# Fitting a nanobody to the helices of a TfoX domain

The surface this nanobody covers is mostly helical: a stretch near the target's C-terminus that mixes greasy and acidic side chains, plus the end of an earlier helix and its adjoining loop. The target is a TfoX N-terminal domain-containing protein from Actinomycetes. All structures and binding outcomes here come from computation, not measurement.

Target: MTAPDSDARALLASRIRALLTTQPNVRERTMFGGVSFMVDERMAVAAGRDGDLLVRTNPDDYQAHLERGAVQAEMGNNRPMGRGWLKVPAAALASESELGFWLEIGLQSGSLRD

Starting nanobody: QVQLVETGGGLVQAGGSLRLSCAASGRISRFRYMAWFRQAPGTEREFVALIFLNGITIYADSVKGRFVISRDNDKNMAYLQMNSLKSEDTAIYYCGASEELRGPLLVRPEGYDYWGQGTQVTVSS

Here is the predicted structure of the unmutated complex.
Amino acid sequence: MTAPDSDARALLASRIRALLTTQPNVRERTMFGGVSFMVDERMAVAAGRDGDLLVRTNPDDYQAHLERGAVQAEMGNNRPMGRGWLKVPAAALASESELGFWLEIGLQSGSLRD
Amino acid sequence: QVQLVETGGGLVQAGGSLRLSCAASGRISRFRYMAWFRQAPGTEREFVALIFLNGITIYADSVKGRFVISRDNDKNMAYLQMNSLKSEDTAIYYCGASEELRGPLLVRPEGYDYWGQGTQVTVSS
């Protein structure tokens, strides 16, 4: 019997995968208790254990995204990950348009211009 | 100033197809979000489809599998391919666009800064 956290992670990863099917430069990786979606070898978003989304962001936009429903991303032992990273709670990802918005943020920030 | 102009509307029999185009003019190079909404008489504008700058698409349940949104970022164009049309699809179709990060609830008209004047689609049975 899988833990509830791993079920929520898998469901979120499935939703992300479905929305990103037209993105040819995105690769999925499983690492360190999460499912990461990579753009050009950089993590753009990751599905977390509670169904929360980890999102890379431009640090200049950090405060604005907190106002849109994101929170500070943390590592183990509650260490902040810095202003380049956000956590979006599962409750703020209920609709496909909500998830799509945060995916756009992560993909845009993870995809450095060539 | 930015102007959006929809074209491609018209009269079509049920089961038929139409392709709508939305051309943006002005000095703004790319919109972050482009979308189609529609409005039948006596109703509010209804979300149809949305496309992000990166190509992610979102559809209303009523049009999934029948409509395809696309965009050409170099020409600042959006398109709506409408297949298997039904009489319920009869409406004025509006193109909406936003150049800013507005928020995650983009299925509402309030998420868009610019609108076209609309193009009529009429589906006869």

Numbering runs sequentially along each chain, without an antibody scheme. Every swap is in the binder, and each variant is built on and compared with the working design, the best so far.

## CDR3 and CDR2 around the target's S97 and F101

V107P, in CDR3, is predicted to enhance affinity and enters the working design. Valine only grazes the target's S97, whereas proline rests against it and may stiffen the loop. The binder's N54 gains a hydrogen bond to the target's E104, and its L101 gains packing there, while its R32 loses a salt bridge to that glutamate.

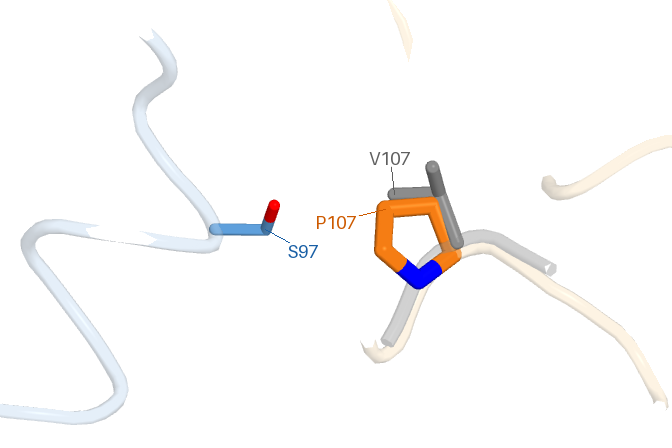
V107P beside the target's S97, with the old side chain gray, the new one orange and target residues blue. Only one of the repeated predictions is pictured each time, with dashes for its possible hydrogen bonds; the discussion ignores those that don't recur across predictions.

G103Y, also in CDR3, gets a strongly unfavorable binding prediction. The glycine lies lightly against the target's R68 and F101, and with tyrosine the model cannot place the binder reliably. The loop may lack room for a ring, or need glycine's flexible backbone.

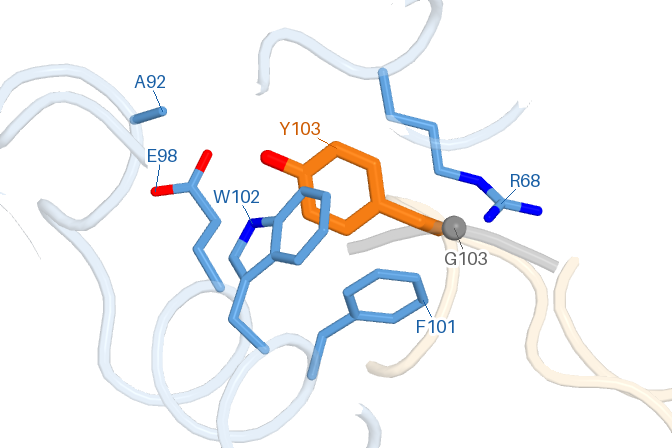
G103Y with the target's R68, E98, F101 and W102.

With T57L/I58L/L105I/P107L, the predicted hold on the target is far looser. In CDR2, T57 skims the target's L19, and I58 sits against its L19, E96 and S97. In CDR3, L105 and P107 meet the target's E98 and S97, respectively. No dependable complex emerges, and this variant alone cannot single out a culprit.

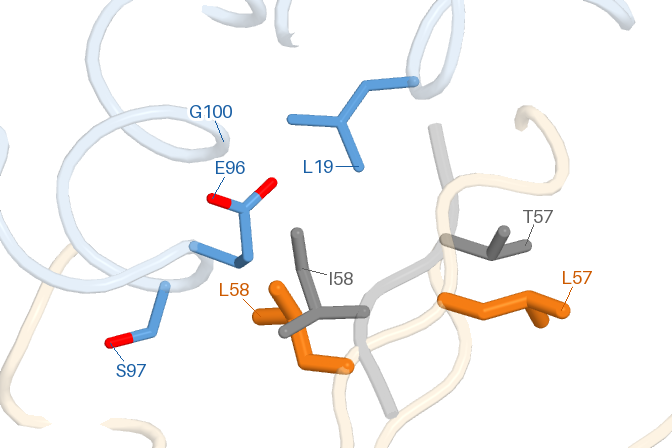
I58L and T57L with the target's L19, E96, S97 and G100.

The P104F variant is expected to bind much less tightly, with its position on the target uncertain. This CDR3 proline nestles against the target's E98 and F101. Phenylalanine is hydrophobic too, but it is bulkier and gives up the backbone constraint that probably shapes the loop.

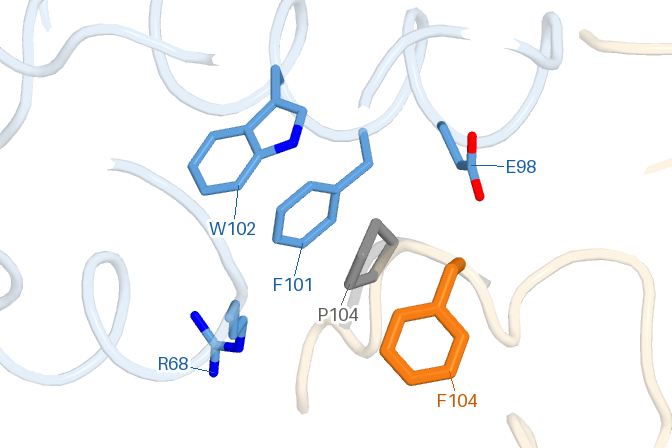
P104F with the target's R68, E98, F101 and W102.

When F52L is introduced in CDR2, predicted binding weakens sharply and no clear binding mode remains. The binder's F52 lies across the target's G100, F101 and E104. Glycine leaves a shallow opening on a helix, which a flat ring plausibly covers better than a branched leucine.

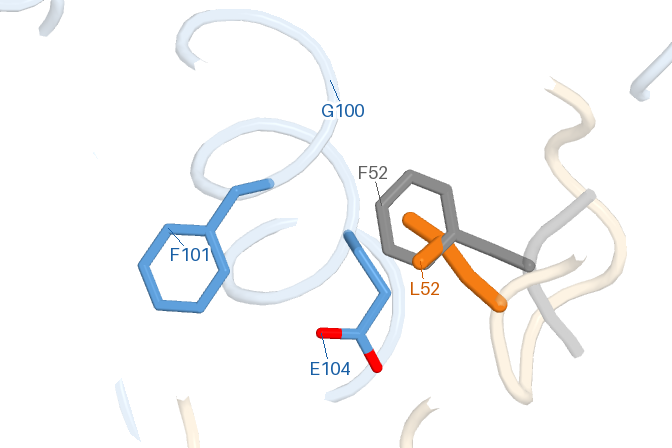
F52L with the target's G100, F101 and E104.

I58L on its own is predicted to reduce affinity heavily, again without a trustworthy pose. Leucine matches isoleucine in size but branches farther from the backbone, which may spoil the fit against the target's L19, E96 and S97. This swap could be enough to explain the earlier result for T57L/I58L/L105I/P107L.

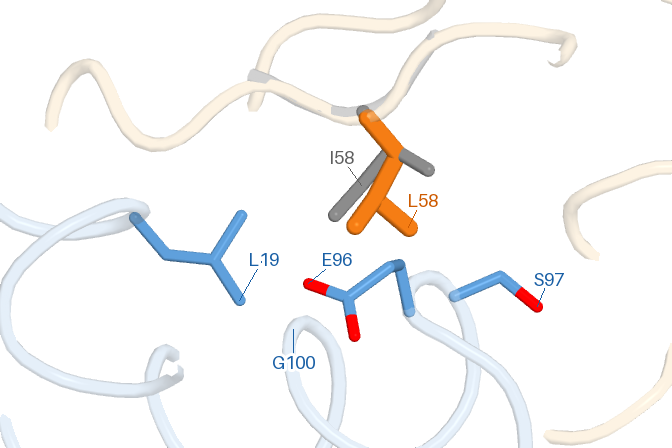
I58L laid onto the earlier design's pose, with the target's L19, E96, S97 and G100.

## The loops along the target's G100 and E104

For F52M/G55F/I56V/R102W, the computed verdict is strongly unfavorable. Besides replacing the F52 ring, it shortens the binder's I56, which fits among the target's L20, L103, E104 and L107. It also adds large rings at G55 and R102, both only lightly engaged. The pose is too uncertain to reveal new contacts, and the effects cannot be separated.

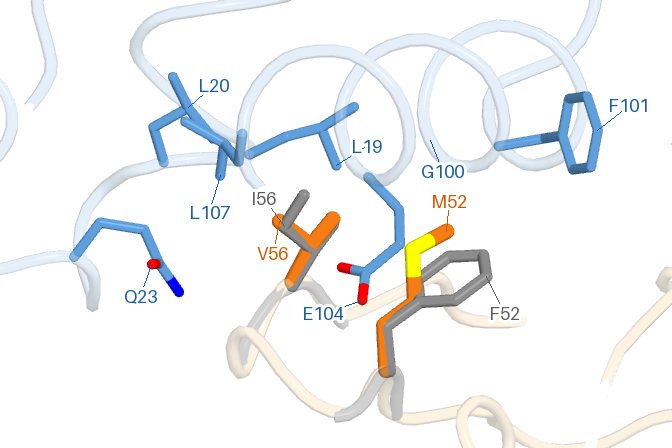
I56V and F52M laid onto the earlier design's pose, with the target's L20, G100, F101 and E104.

F52W loosens the predicted hold considerably, leaving the complex poorly defined. Tryptophan keeps an aromatic face for the target's G100, F101 and E104, but its double ring may be too large. Together with F52L, this suggests that the site selects for shape as well as greasiness.

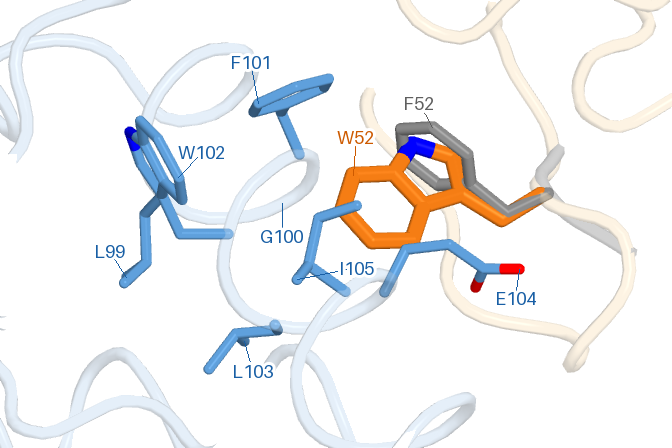
F52W laid onto the earlier design's pose, with the target's G100, F101 and E104.

The F52Y/L101F/G103F/P107Y variant is modelled as binding far less tightly and finds no convincing pose. The binder's L101 had offered a backbone hydrogen bond to the target's R68 and packing against its E104. Any of the swaps could contribute, though a ring at binder position 103 echoes G103Y.

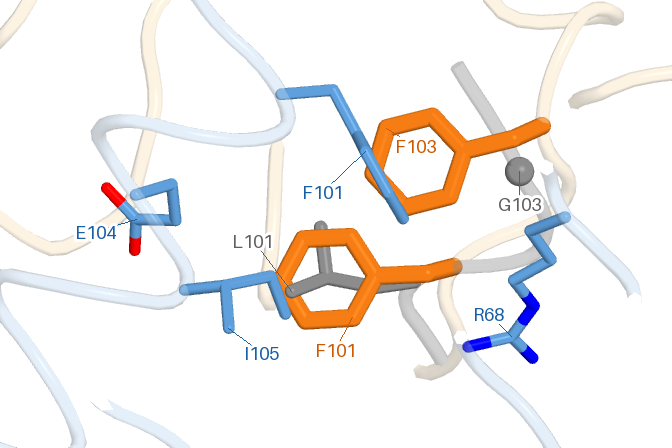
L101F and G103F laid onto the earlier design's pose, with the target's R68, F101, E104 and I105.

Introducing F52E greatly weakens predicted binding, and the model cannot settle on a complex. The ring that covered the target's G100 and F101 becomes a carboxylate near its E104. Lost packing and repulsion between like charges are both plausible causes.

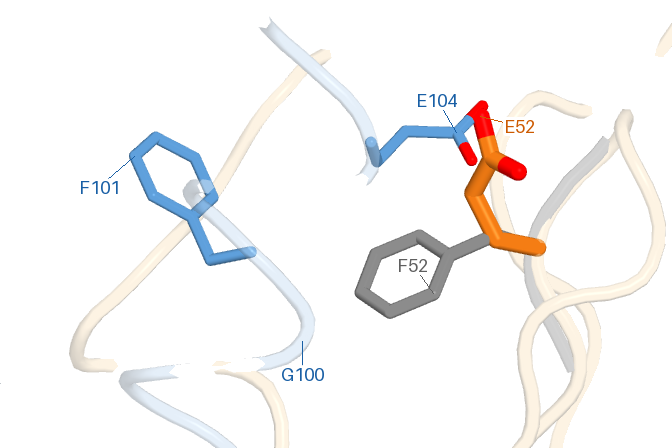
F52E laid onto the earlier design's pose, with the target's G100, F101 and E104.

R32L/L53K/I56V/P107Q is computed to be strongly affinity-reducing. The binder's R32, in CDR1, and L53, in CDR2, only brush the target's E104, while I56 and P107 make closer contacts. With no reliable pose, the cause stays open. I56V appears for a second time, but again among other swaps.

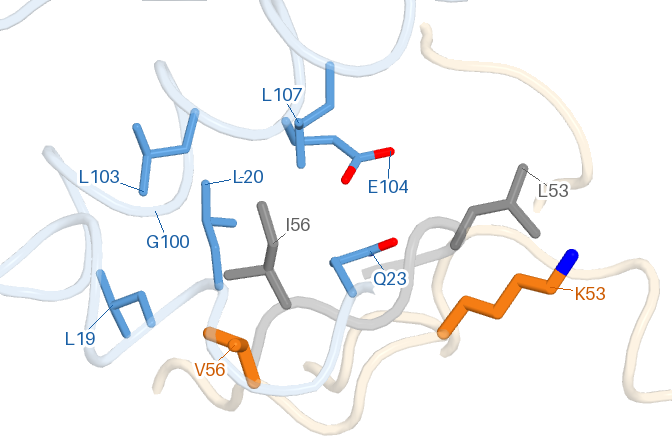
I56V and L53K with the target's L20, Q23, L103, E104 and L107.

## The tip of CDR2 and the target's Q23, R68 and Q108

N54T receives a strongly favorable binding prediction and joins the working design. Like asparagine, threonine makes backbone hydrogen bonds with the target's Q23 and E104, adds a side-chain bond to E104, and lies against E104 and L107. The binder's L106 also comes to rest on the target's F101. Such similar contacts hardly explain so large a gain, though threonine's branched side chain may steady the CDR2 turn.

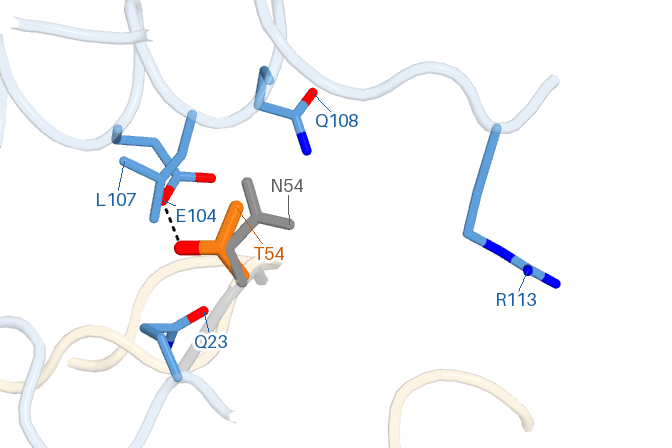
N54T with the target's Q23, E104, L107 and Q108.

T54A/G55F/T57R/G103A makes the predicted grip much looser. The binder's A54 keeps its backbone bonds but loses both the side-chain hydrogen bond and the packing with the target's E104. Its F55 and R57 make only glancing contact, and its A103 has no steady partner. The missing hydroxyl is a reasonable suspect, but replacing either glycine could also strain a loop.

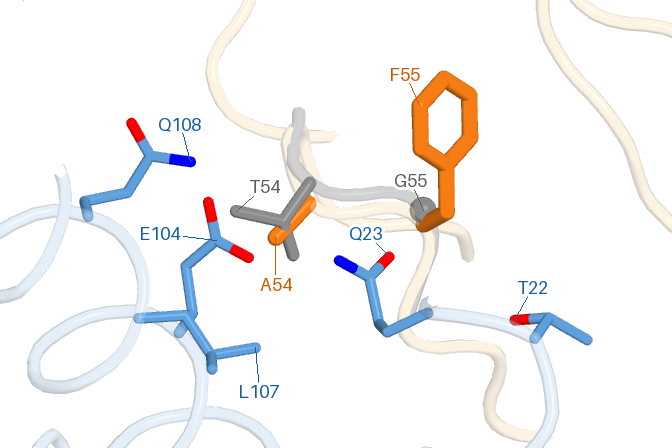
T54A and G55F with the target's T22, Q23, E104 and L107.

The CDR3 variant E99R/L101Y/R102Y/L105Y is predicted to bind more tightly, and all four swaps are carried forward. The binder's Y101 keeps the backbone bond to the target's R68, extends its packing from E104 to F101, I105 and Q108, and hydrogen-bonds to E104 and Q108. A ring tipped with a hydroxyl suits this partly greasy, partly polar patch.

Elsewhere in the binder, R99 makes no lasting contact, Y102 loses the arginine's backbone bond to the target's R68, and Y105 skims the target's S97 and E98. The binder's P104 gains a backbone bond to that S97, while its L106 loses its packing. Y101 shows the richest new contacts, but the gain belongs to the group.

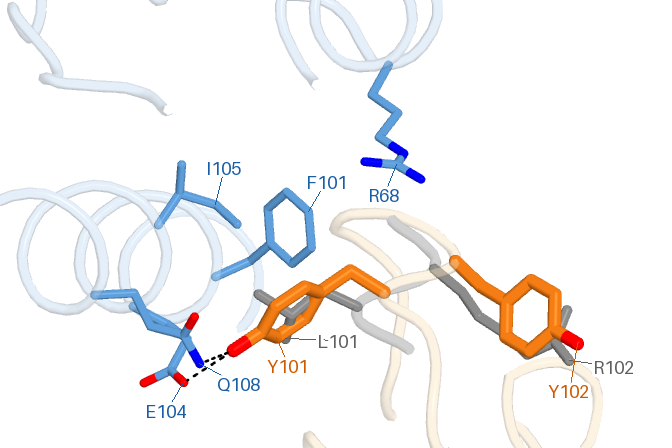
L101Y and R102Y with the target's R68, F101, E104, I105 and Q108.

## CDR1 and CDR2 from the target's Q108 to L20

When R32N is introduced, predicted binding is essentially unchanged, so the working design keeps arginine. Both side chains only graze the target's E104 and Q108, suggesting that the charge now contributes little. The binder's Y101 loses its hydrogen bond to the target's E104 without an evident cost.

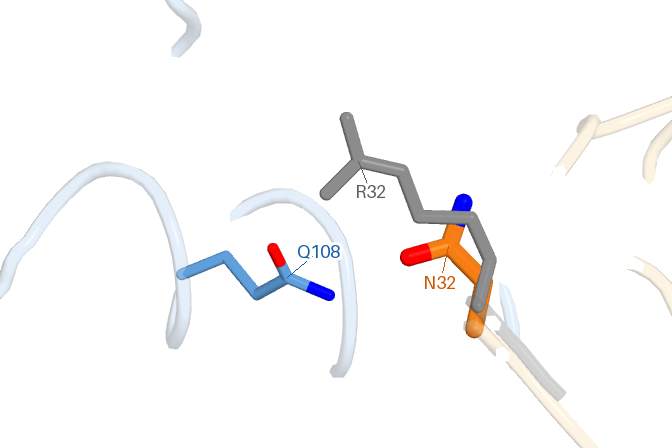
R32N beside the target's Q108.

I56F is predicted to cut affinity substantially. The ring keeps contact with the target's L20 and L103 and reaches L19 and G100, but leaves E104. The binder's L53 and T54 both lose their backbone hydrogen bonds to that glutamate, although its Y105 gains packing on the target's S97. The extra bulk probably nudges CDR2 out of place, costing more than the new contacts return.

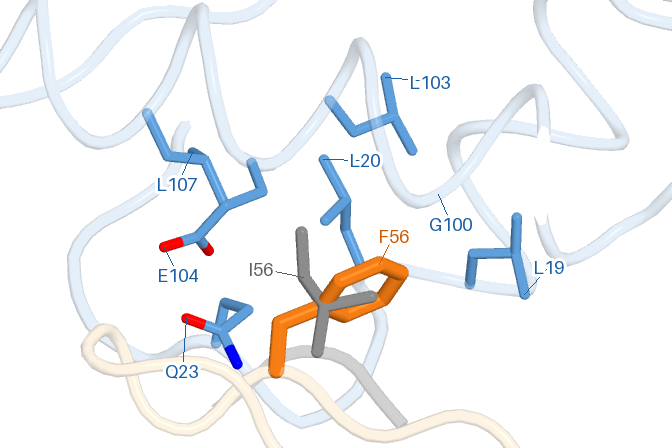
I56F with the target's L19, L20, G100, L103 and E104.

For G55N, the computed call is neutral, and glycine stays. Glycine lightly touches the target's T22 and Q23, while asparagine makes a backbone hydrogen bond to T22. Asparagine often tolerates the turn shapes that glycine adopts, and a bond at this edge may do little more than replace one to water.

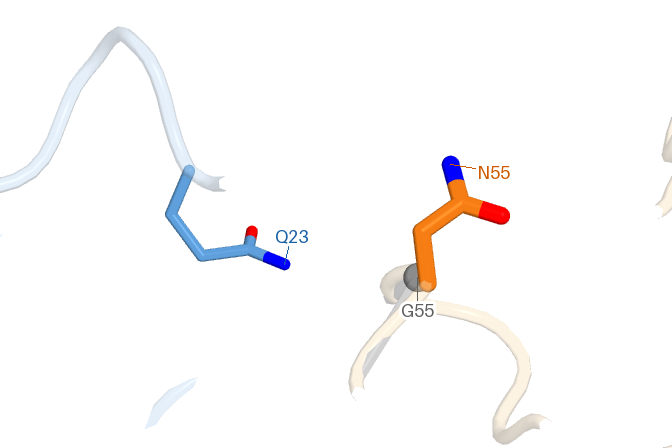
G55N beside the target's Q23.

R32Y leaves the predicted hold neither tighter nor looser and is not kept. Tyrosine still brushes the target's E104 but no longer reaches Q108. Charged, small polar and aromatic side chains fare alike here, as expected for a peripheral position.

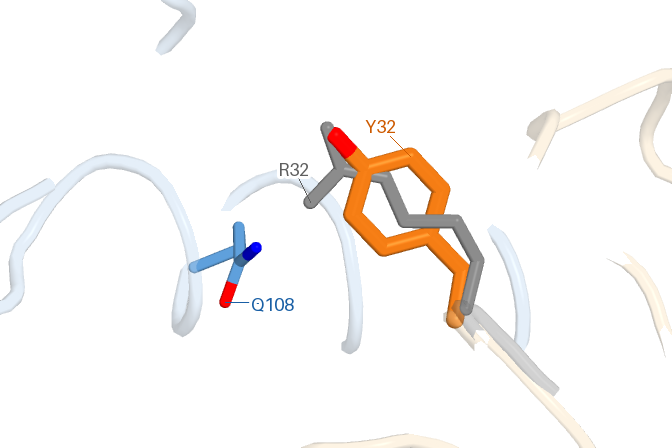
R32Y beside the target's Q108.

## What this surface asks of a binder

The best design overall carries V107P/N54T/E99R/L101Y/R102Y/L105Y. It is predicted to bind far better than the starting nanobody, and its interface is modelled with confidence.

Final nanobody: QVQLVETGGGLVQAGGSLRLSCAASGRISRFRYMAWFRQAPGTEREFVALIFLTGITIYADSVKGRFVISRDNDKNMAYLQMNSLKSEDTAIYYCGASREYYGPYLPRPEGYDYWGQGTQVTVSS

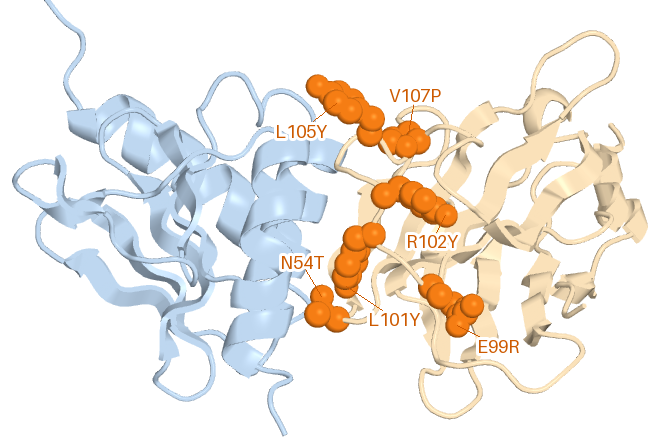
The whole final complex, with the target pale blue, the binder pale orange and side chains that differ from the start as orange spheres.

In CDR2, the predictions favor a precise fit: phenylalanine at 52 over the target's G100 and F101, isoleucine at 56 against its L20 and L103, and isoleucine at 58 against its E96 and S97. Threonine is preferred at binder position 54, where it joins the backbone of L53 in hydrogen bonding to the target's E104.

In CDR3, they favor glycine at 103 and prolines at 104 and 107, with the prolines resting on the target's helix around S97. Tyrosine at binder position 101 links the target's R68, F101, E104 and Q108, although it improves the design only as part of a group. Binder position 32 is permissive, and 55 accepts asparagine.

The predictions argue against rings at binder positions 56, 103 and 104, a smaller, larger or acidic replacement for F52, and even the modest change from isoleucine to leucine at 58. Above all, they favor side chains that fill the available space while leaving CDR2's hydrogen bonds to the target's E104 intact.